# A nanobody on a helical surface: reading the chemistry change by change

How does a small protein grip a surface that is greasy and charged at once? The target is an ATPase with chaperone activity from Betaproteobacteria, perhaps one domain of it. The site lies mostly on helices, where Leu44, Met48, Met51, Leu52, Val74 and Leu78 offer oily surface, while Glu43, Asp47 and Arg73 bring charge among them. A binder must cover the oil without stranding the charges.

The binder is a nanobody, which reaches its target through three loops, CDR1, CDR2 and CDR3. Residues are numbered sequentially along each chain. Structures and outcomes alike are computed: each change is judged by how a structure prediction model rates the interface, and nothing here is measured.

Target sequence: MSHDEDLHRDSQVMVPPSFVALYLRPGSSKPTDTRAHIAQRHELCEDMAQMLSEQAATQRAVLSVTEHDVLLRVGRGLLASINVFSPAEARWVLRRLAELLDWPPLPDEALAEEGGAPPA

Starting nanobody, the first parent: QVQLVETGGGLVQTGGSLRLSCKASGRLSGVLALGWFRQAPGKERDFVAKILRRSGYKTYADSVKGRFTISRDNASNMVYLLMNNLKPEDTAVYYCAAESFSLFDFFDLESEYYWGQGTQVTVSS

In silico complex, binder last:
């Protein structure tokens, strides 16, 4: 129980290089969007990964499935949420989720090849 | 299961200040953000401000930047909107909102939005 005056006010947000990379053109170090917007997207994606990590371990145990199966299914759901996340953001969230759970990450091609989905 | 209760609305003169409060309760583990929207009569519901629950990152509509401040108290699950330098065009019903996501039994990700009943803010000239 926390009841103190610890208000998480406007602390400076450090966007990890892996997230900044989603907003770089190939061969460029100049982002394709504003720093403020990229920070906003990063915070949303990080909060989503944290929330999912709280739920995924429990459901894995209940359903007796592998870590790979969980990540594949969650990845499909994130990619299907096109109104919330871009495909690059969805893949970042999934990788971050695996990190939080200390699970082996899915390779990028697993979502494109699992179930026979075409590249575009 | 997310309940939101707003307080603090009322009548205030142009240039005045008002502080809205919102108490959040229920299953908050899936809540990503808490925030405020407003709706003037005959108009669409407009975004005002939001704060991410875990990081505390804040976002404001351009029309309120510099005048409004969103804040939170995680110990009491409160979110606040301090409104300074109020103008007649700020007159609206203000709604507390929660952006929530949940992972169903088959790992289906769904979003849900929860709303309070709203609190009237009237800015008189």
């Amino acid at each position: 129980m926390s009841h103190d005056e610890d208000l998480h006010r406007d602390s400076q947000v450090m966007v990890p290089p892996s997230f900044v990379a989603l907003y770089l053109r190939p061969g460029s170090s100049k982002p394709t969007d504003t720093r403020a917007h990229i920070a906003q997207r990063h915070e949303l994606c990080e909060d989503m990964a944290q929330m999912l990590s709280e739920q995924a371990a429990t459901q894995r145990a209940v359903l007796s499935v592998t870590e790979h199966d969980v990540l594949l299914r969650v990845g499909r759901g994130l990619l299907a949420s096109i109104n919330v996340f871009s495909p690059a953001e969805a893949r970042w969230v999934l990788r971050r989720l695996a990190e939080l759970l200390d699970w082996p990450p899915l390779p990028d091609e697993a979502l494109a090849e699992e179930g026979g989905a075409p590249p575009a | 299961q997310v309940q939101l209760v707003e307080t603090g609305g009322g009548l205030v003169q142009t240039g005045g200040s008002l502080r809205l409060s919102c108490k959040a309760s229920g299953r908050l583990s899936g809540v990503l953000a808490l925030g405020w929207f407003r709706q003037a009569p005959g108009k669409e519901r407009d975004f005002v401000a939001k704060i991410l629950r875990r990081s505390g990152y804040k976002t404001y509509a351009d029309s309120v930047k510099g005048r409004f401040t969103i804040s939170r108290d995680n110990a009491s699950n409160m979110v606040y909107l301090l409104m300074n330098n109020l103008k007649p065009e700020d007159t609206a019903v203000y709604y507390c909102a929660a952006e929530s996501f949940s992972l169903f039994d088959f790992f289906d990700l769904e979003s849900e939005y929860y709303w309070g009943q709203g609190t009237q803010v009237t800015v008189s000239s």

## S29F and S102L

Ser29 sits in CDR1 and Ser102 in CDR3. The starting design has no reliably predicted placement, so neither serine has contacts to describe. Does the S29F, S102L mutant still hold onto the target as well as before?

Result: Yes, and even better, by prediction, so it becomes the parent. Phe29 now packs on target Gln55, and Leu102 just reaches the same residue. Perhaps the added greasy surface helps, though the two changes are not separated.

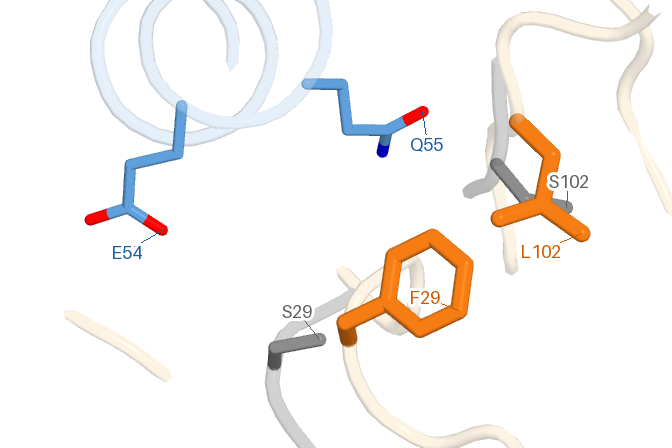
S29F and S102L in close-up, with the old side chains gray, the new ones orange, and target residues Glu54 and Gln55 blue. Each close-up shows one of several predicted models, with close polar atoms joined by dashes; only those that persist from model to model count as bonds in the text.

## S55A and L102W

In the parent, Ser55 of CDR2 hydrogen-bonds to target Glu43 and Asp47, with a further backbone hydrogen bond to Asp47. Leu102 only grazes Gln55. Kindly consider what S55A and L102W together would do to the strength of binding, if anything.

Result: Probably weaken it, and by a large margin, so the parent stays. The model finds no dependable placement for this mutant, leaving no new contacts to read. Alanine cannot replace the serine hydroxyl, which may matter, but the bulky tryptophan could equally be at fault.

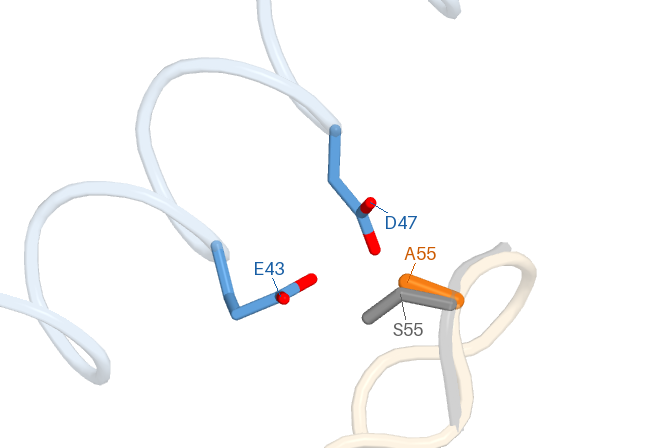
S55A laid onto the earlier design's pose, with target residues Glu43 and Asp47.

## L52P and R54L

Both positions are in CDR2. Leu52 packs on target Glu43, Leu44 and Asp47. Arg54 forms a salt bridge with Glu54, packs on Asp47 and Gln50, and makes a backbone hydrogen bond to Asp47. Real talk: are L52P and R54L bad news for binding?

Result: Yes, predicted binding suffers badly, and the parent stays. Again the predicted placement is lost. Proline is rigid and may disturb the loop, while leucine gives up arginine's charge; the pair cannot be untangled here.

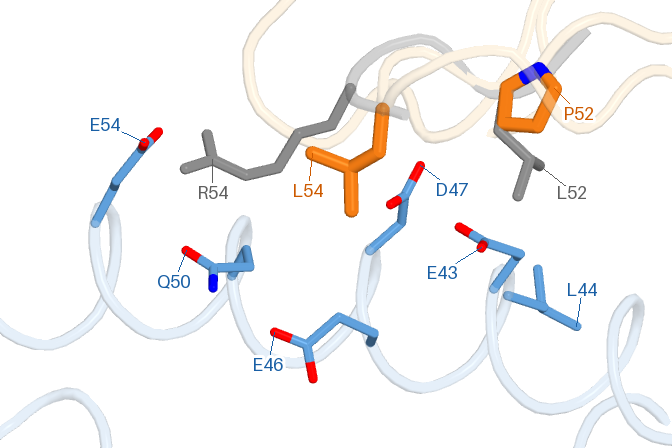
L52P and R54L laid onto the earlier design's pose, with target residues including Glu43, Leu44, Asp47, Gln50 and Glu54.

## S55G and L103H

Ser55 returns, with its hydrogen bonds to Glu43 and Asp47. Leu103 in CDR3 packs on target Leu52, Gln55, Ala56 and Val74, and its backbone hydrogen-bonds to Gln55 and Gln59. I hope you don't mind my asking, but do S55G and L103H reduce how well the binder holds on?

Result: Yes, the predicted hold is greatly reduced, and the parent stays. No trustworthy placement remains. Histidine is more polar than leucine and probably suits this oily patch less well, but glycine also removes the serine hydroxyl, so the blame is shared.

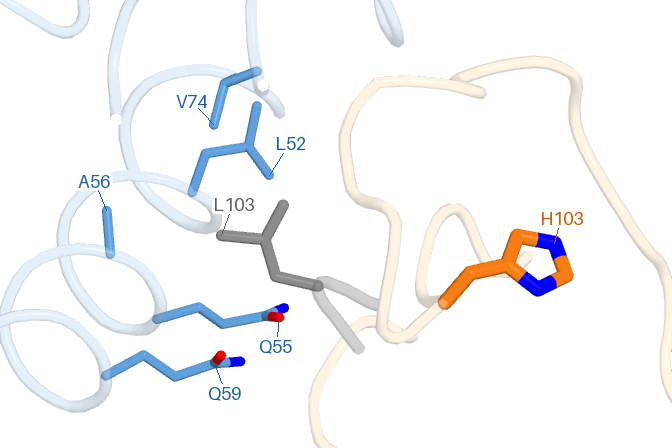
L103H laid onto the earlier design's pose, with target residues Leu52, Gln55, Ala56, Gln59 and Val74.

## G30S

Gly30, in CDR1, lightly touches target Met51 and Gln55. Does the G30S mutant still hold onto the target as well as its parent?

Result: Yes, and better, by prediction; Ser30 is carried forward. Yet it makes the same light touches as glycine, and Arg54 even loses its packing on Asp47. The contacts do not explain the gain.

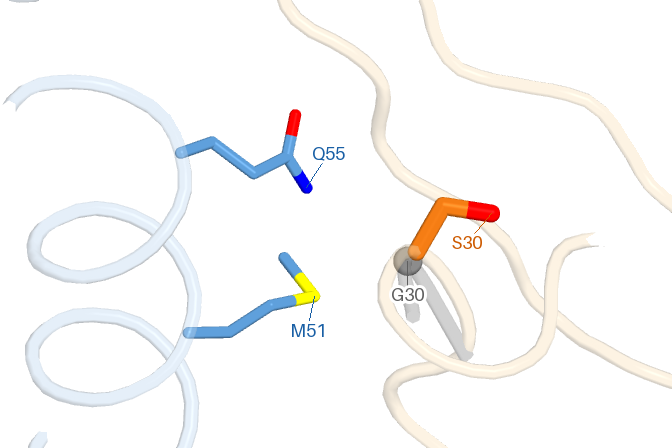
G30S in close-up, with target residues Met51 and Gln55.

## F29L and F101L

Phe29 packs on target Gln55. Phe101, in CDR3, packs on Met48, Met51 and Val84, with a backbone hydrogen bond to Gln55. What would you kindly expect F29L and F101L to do to the strength of binding?

Result: Probably weaken it severely, so both phenylalanines stay. The mutant has no clear predicted position on the target. Leucine is greasy too, but smaller and not aromatic, which may leave too little surface at one site or both.

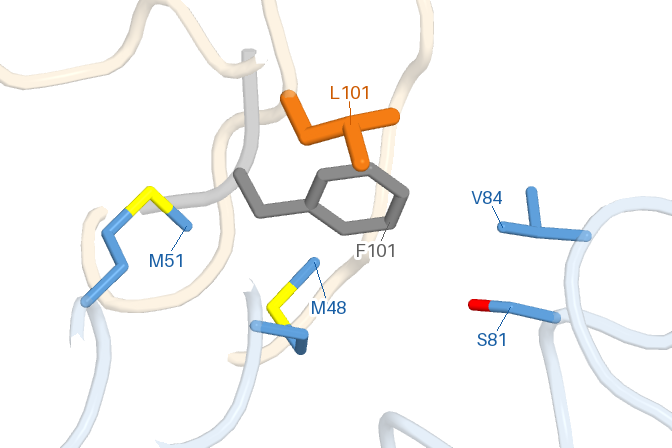
F101L in close-up, with target residues Met48, Met51, Ser81 and Val84.

## E99L and F104N

Both are in CDR3. Glu99 lightly touches target Val84, and Phe104 lightly touches Gln59. Real talk: is this pair of changes bad news for binding?

Result: No, good news: predicted binding rises by a large margin, and Leu99 and Asn104 join the parent. Leu99 packs properly on Val84, and Phe101 gains packing on Ser81. Asn104 still only brushes Gln59. Pairing leucine with valine, instead of a charge, is a plausible reason, though F104N may contribute.

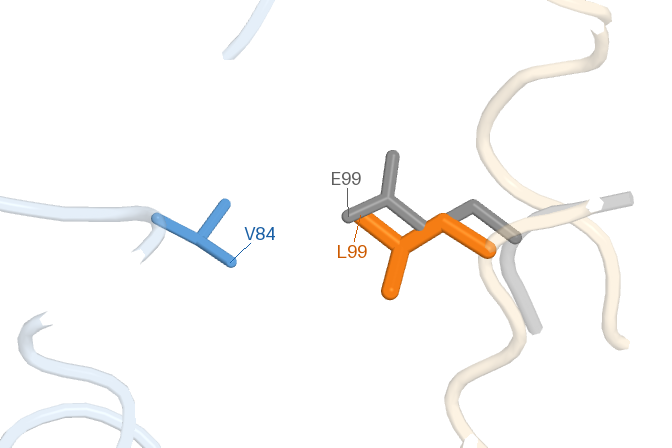
E99L in close-up, with target residue Val84.

## F107G

Phe107, in CDR3, packs on target Ala56, Gln59 and Val70. Glycine removes the whole side chain. I hope you don't mind my asking, but does F107G reduce how well the binder holds on?

Result: No, the predicted hold is about the same, and the parent keeps Phe107. Gly107 has only light contact with Gln59, Leu63 and Arg73. Leu103 gains packing on Gln59 but loses it on Leu52, and Arg54 loses Met51. The ring's contacts seem to be worth little overall.

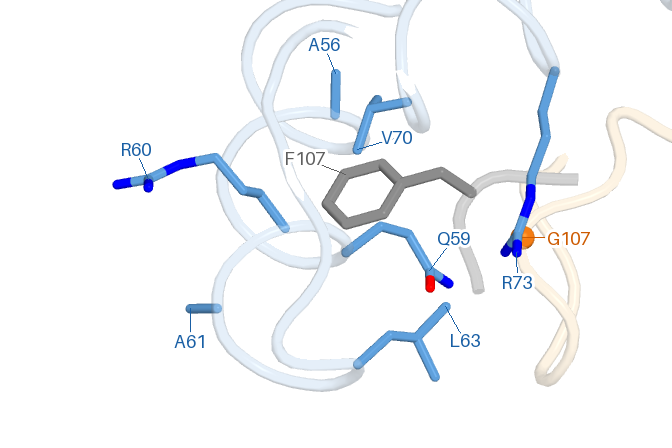
F107G in close-up, with target residues including Ala56, Gln59, Leu63, Val70 and Arg73.

## F101I and F107T

Phe101 now packs on target Met48, Met51, Ser81 and Val84, besides its backbone hydrogen bond to Gln55. Phe107 is as before. Does the F101I, F107T mutant hold on as well as its parent?

Result: No, it is predicted to hold on far less well, and the parent stays. Ile101 keeps both methionines and the backbone bond but loses Ser81 and Val84. Thr107 merely brushes Arg73; Leu103 loses Leu52, and Phe106 its backbone bond to Arg73. Isoleucine may be too small to span the patch, though threonine came along.

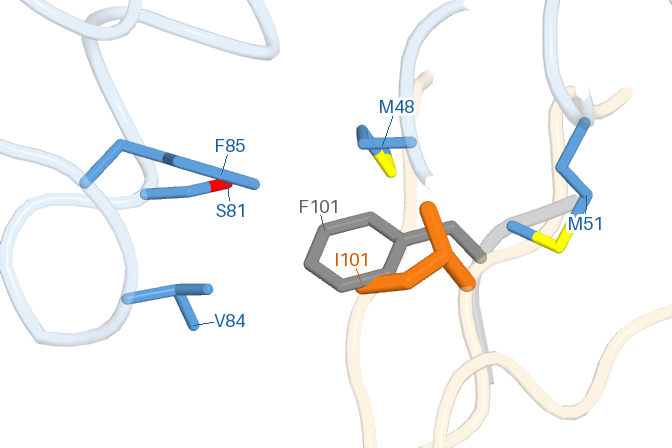
F101I in close-up, with target residues Met48, Met51, Ser81, Val84 and Phe85.

## D105E and L109Q

Asp105, in CDR3, lightly touches target Gln59 and Val62. Leu109, in the same loop, packs on Gly77 and Leu78. What, kindly, would you expect D105E and L109Q to do to binding strength?

Result: Probably weaken it greatly; the parent stays. The Gln109 side chain hydrogen-bonds to the backbone of Gly77 but no longer packs on Leu78. Glu105 still makes only light contacts, now with Gln59 and Leu63. A polar side chain in a greasy spot is the likelier problem, not a proven one.

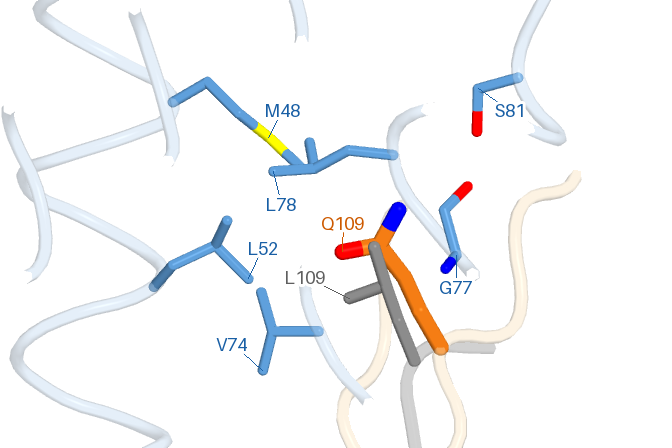
L109Q in close-up, with target residues including Met48, Leu52, Val74, Gly77 and Leu78.

## Y57S, F101L and N104F

Tyr57, in CDR2, packs on target Gln40 and Glu43. Phe101 has the contacts just described, and Asn104 brushes Gln59. Real talk: are these three changes bad news?

Result: Yes, predicted binding suffers badly, and the parent stays. Ser57 hydrogen-bonds to Glu43 and packs on it, but Leu101 reaches only Met48 and Phe85, and Phe104 finds no steady partner. Binder Lys50 also comes near target Arg41, like charge to like. The smaller Leu101 is one suspect among three.

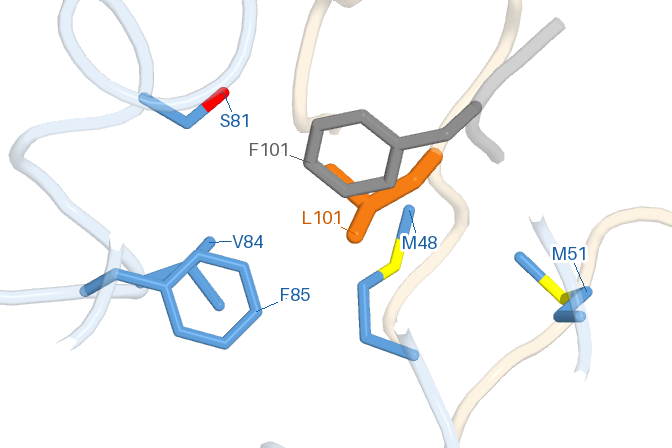
F101L in close-up, with target residues Met48, Met51, Ser81, Val84 and Phe85.

## F106D

Phe106, in CDR3, meets the target through its backbone, which hydrogen-bonds to Arg73. I hope you don't mind my asking, but does F106D reduce the hold?

Result: No, the predicted hold is essentially unaffected, and the parent keeps Phe106. Asp106 makes the same backbone bond, which probably explains the tolerance. Elsewhere, Arg54 loses its backbone bond to Asp47, and Phe101 its packing on Met51.

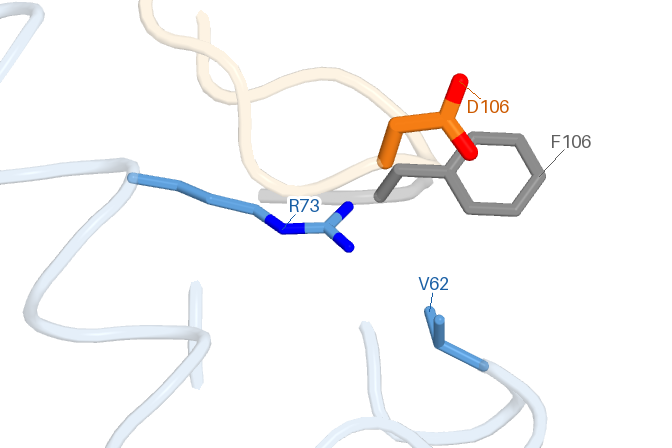
F106D in close-up, with target residues Val62 and Arg73.

## R54L, L103I and F107G

Arg54 bridges to target Glu54, packs on Asp47, Gln50 and Met51, and has a backbone bond to Asp47. Leu103 packs on Leu52, Gln55, Ala56 and Val74, and Phe107 on Ala56, Gln59 and Val70. Does this triple mutant hold on as well as its parent?

Result: Yes, and better, by prediction; all three changes enter the parent. Leu54 packs on Gln50 and Met51 without the salt bridge. Ile103 keeps its predecessor's contacts and adds packing on Gln59, while Gly107 touches only lightly. F107G alone was neutral, so the gain may lie with the other two, which suit greasy neighbors.

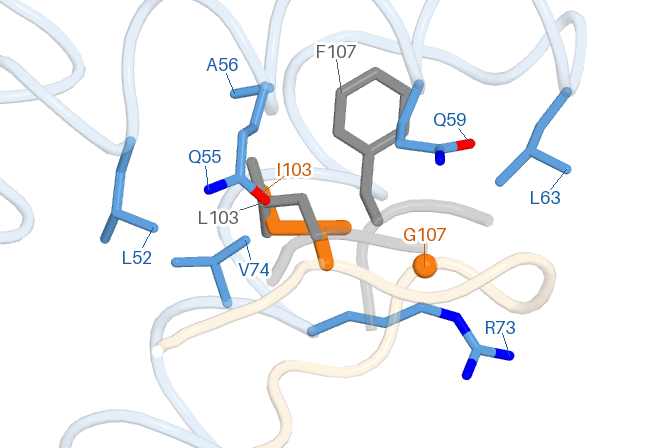
L103I and F107G in close-up, with target residues including Leu52, Gln55, Ala56, Gln59 and Val74.

## L32R, Y57P and E110D

Leu32, in CDR1, packs on target Leu44, Asp47, Met48 and Met51. Tyr57 packs on Gln40 and Glu43, and Glu110, in CDR3, has no steady contact. Kindly weigh what these three would do to binding.

Result: Probably weaken it greatly; the parent stays. Arg32 gains a salt bridge with Asp47 and keeps both methionines but loses Leu44. Pro57 and Asp110 have no steady contacts, and Phe29 lets go of Gln55. Perhaps one salt bridge cannot repay placing a charge among oily side chains, though Y57P may share the cost.

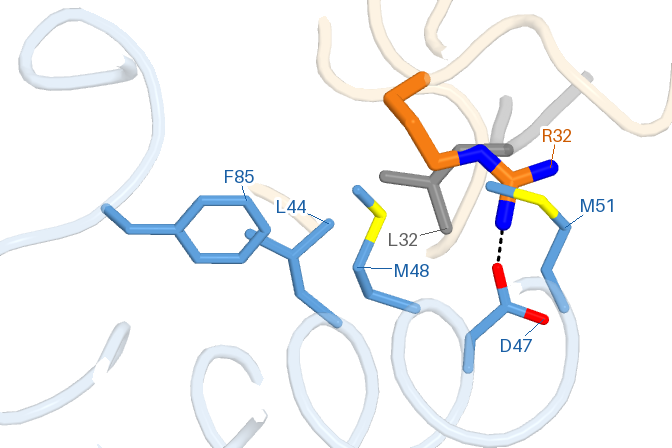
L32R in close-up, with target residues Leu44, Asp47, Met48, Met51 and Phe85.

## Y57S, N104D and E110V

Tyr57 still packs on target Gln40 and Glu43, Asn104 brushes Gln59, and Glu110 is idle. Real talk: is this trio bad news for binding?

Result: No, it is neutral news in the prediction, and the parent stays. Ser57 loses Gln40 but hydrogen-bonds to Glu43, a polar exchange that may balance out. Asp104 gains a backbone bond to Gln59, and Val110 remains without contact.

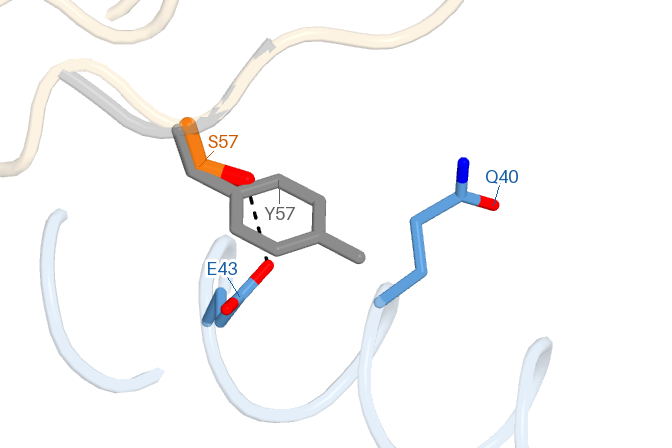
Y57S in close-up, with target residues Gln40 and Glu43.

## L99K and L109F

Leu99 packs on target Val84, and Leu109 on Val74, Gly77 and Leu78. I hope you don't mind my asking, but do L99K and L109F reduce the hold?

Result: Yes, the predicted hold is plainly reduced, and the parent stays. Lys99 only grazes Val84. Phe109 adds Met48 and Leu52 to its contacts, yet binder Asp108 loses its salt bridge with Arg73. A charged lysine suits valine poorly, and the larger ring may crowd its surroundings; the two effects are not separated.

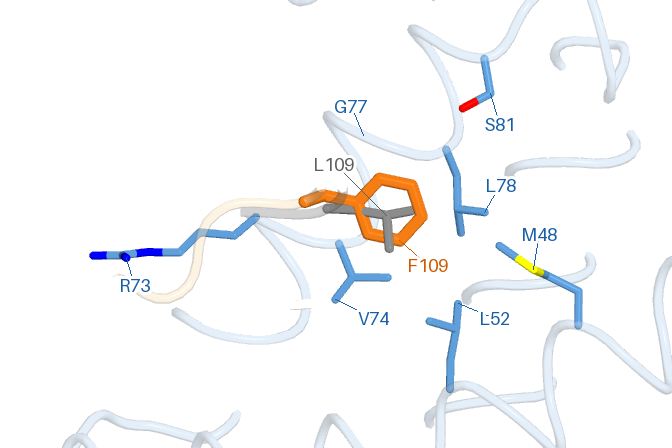
L109F in close-up, with target residues including Met48, Leu52, Arg73, Val74, Gly77 and Leu78.

## The final design

The best design overall is the parent formed by R54L, L103I and F107G on top of the earlier accepted changes. It is predicted to bind far better than the start, with a confidently modelled interface.

Final nanobody: QVQLVETGGGLVQTGGSLRLSCKASGRLFSVLALGWFRQAPGKERDFVAKILRLSGYKTYADSVKGRFTISRDNASNMVYLLMNNLKPEDTAVYYCAALSFLINDFGDLESEYYWGQGTQVTVSS

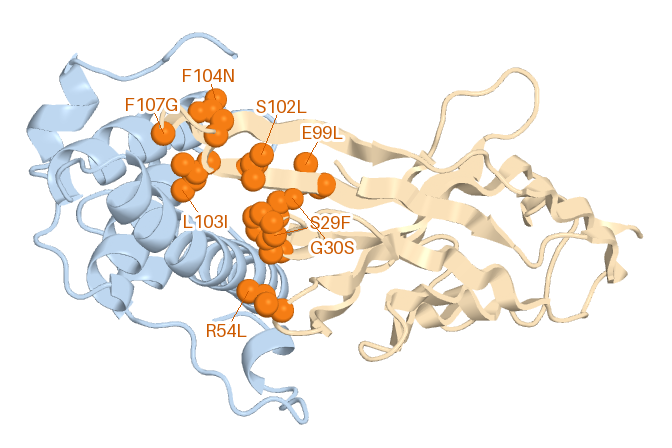
The whole final complex, with the target pale blue, the binder pale orange, and side chains that differ from the start as orange spheres.

## What this target wants from a binder

The predictions favor a greasy core with a few well-placed polar contacts. At 101, phenylalanine is the safest choice: leucine and isoleucine appear only in mutants that fall far behind, though always with companions. Phe29 looks useful on Gln55, with the same caution. Leu32 and Leu52 cover the helix around Leu44 and Asp47, where arginine and proline respectively came with heavy losses.

Position 103 favors leucine or isoleucine over histidine, and 99 favors leucine over a charge. Position 109 seems to want leucine, neither polar glutamine nor bulky phenylalanine. Leucine at 54 is acceptable in the best design, even without arginine's salt bridge.

Among polar contacts, Ser55 is worth keeping for Asp47, since alanine and glycine both came with large losses, and Asp108 pairs with Arg73. Some positions are forgiving: 106 works through its backbone, 107 tolerates glycine, and 57 accepts tyrosine or serine, while proline there is doubtful. What to avoid, then, is charge or polarity set against the oily patches, and the assumption that one new bond will pay for lost packing.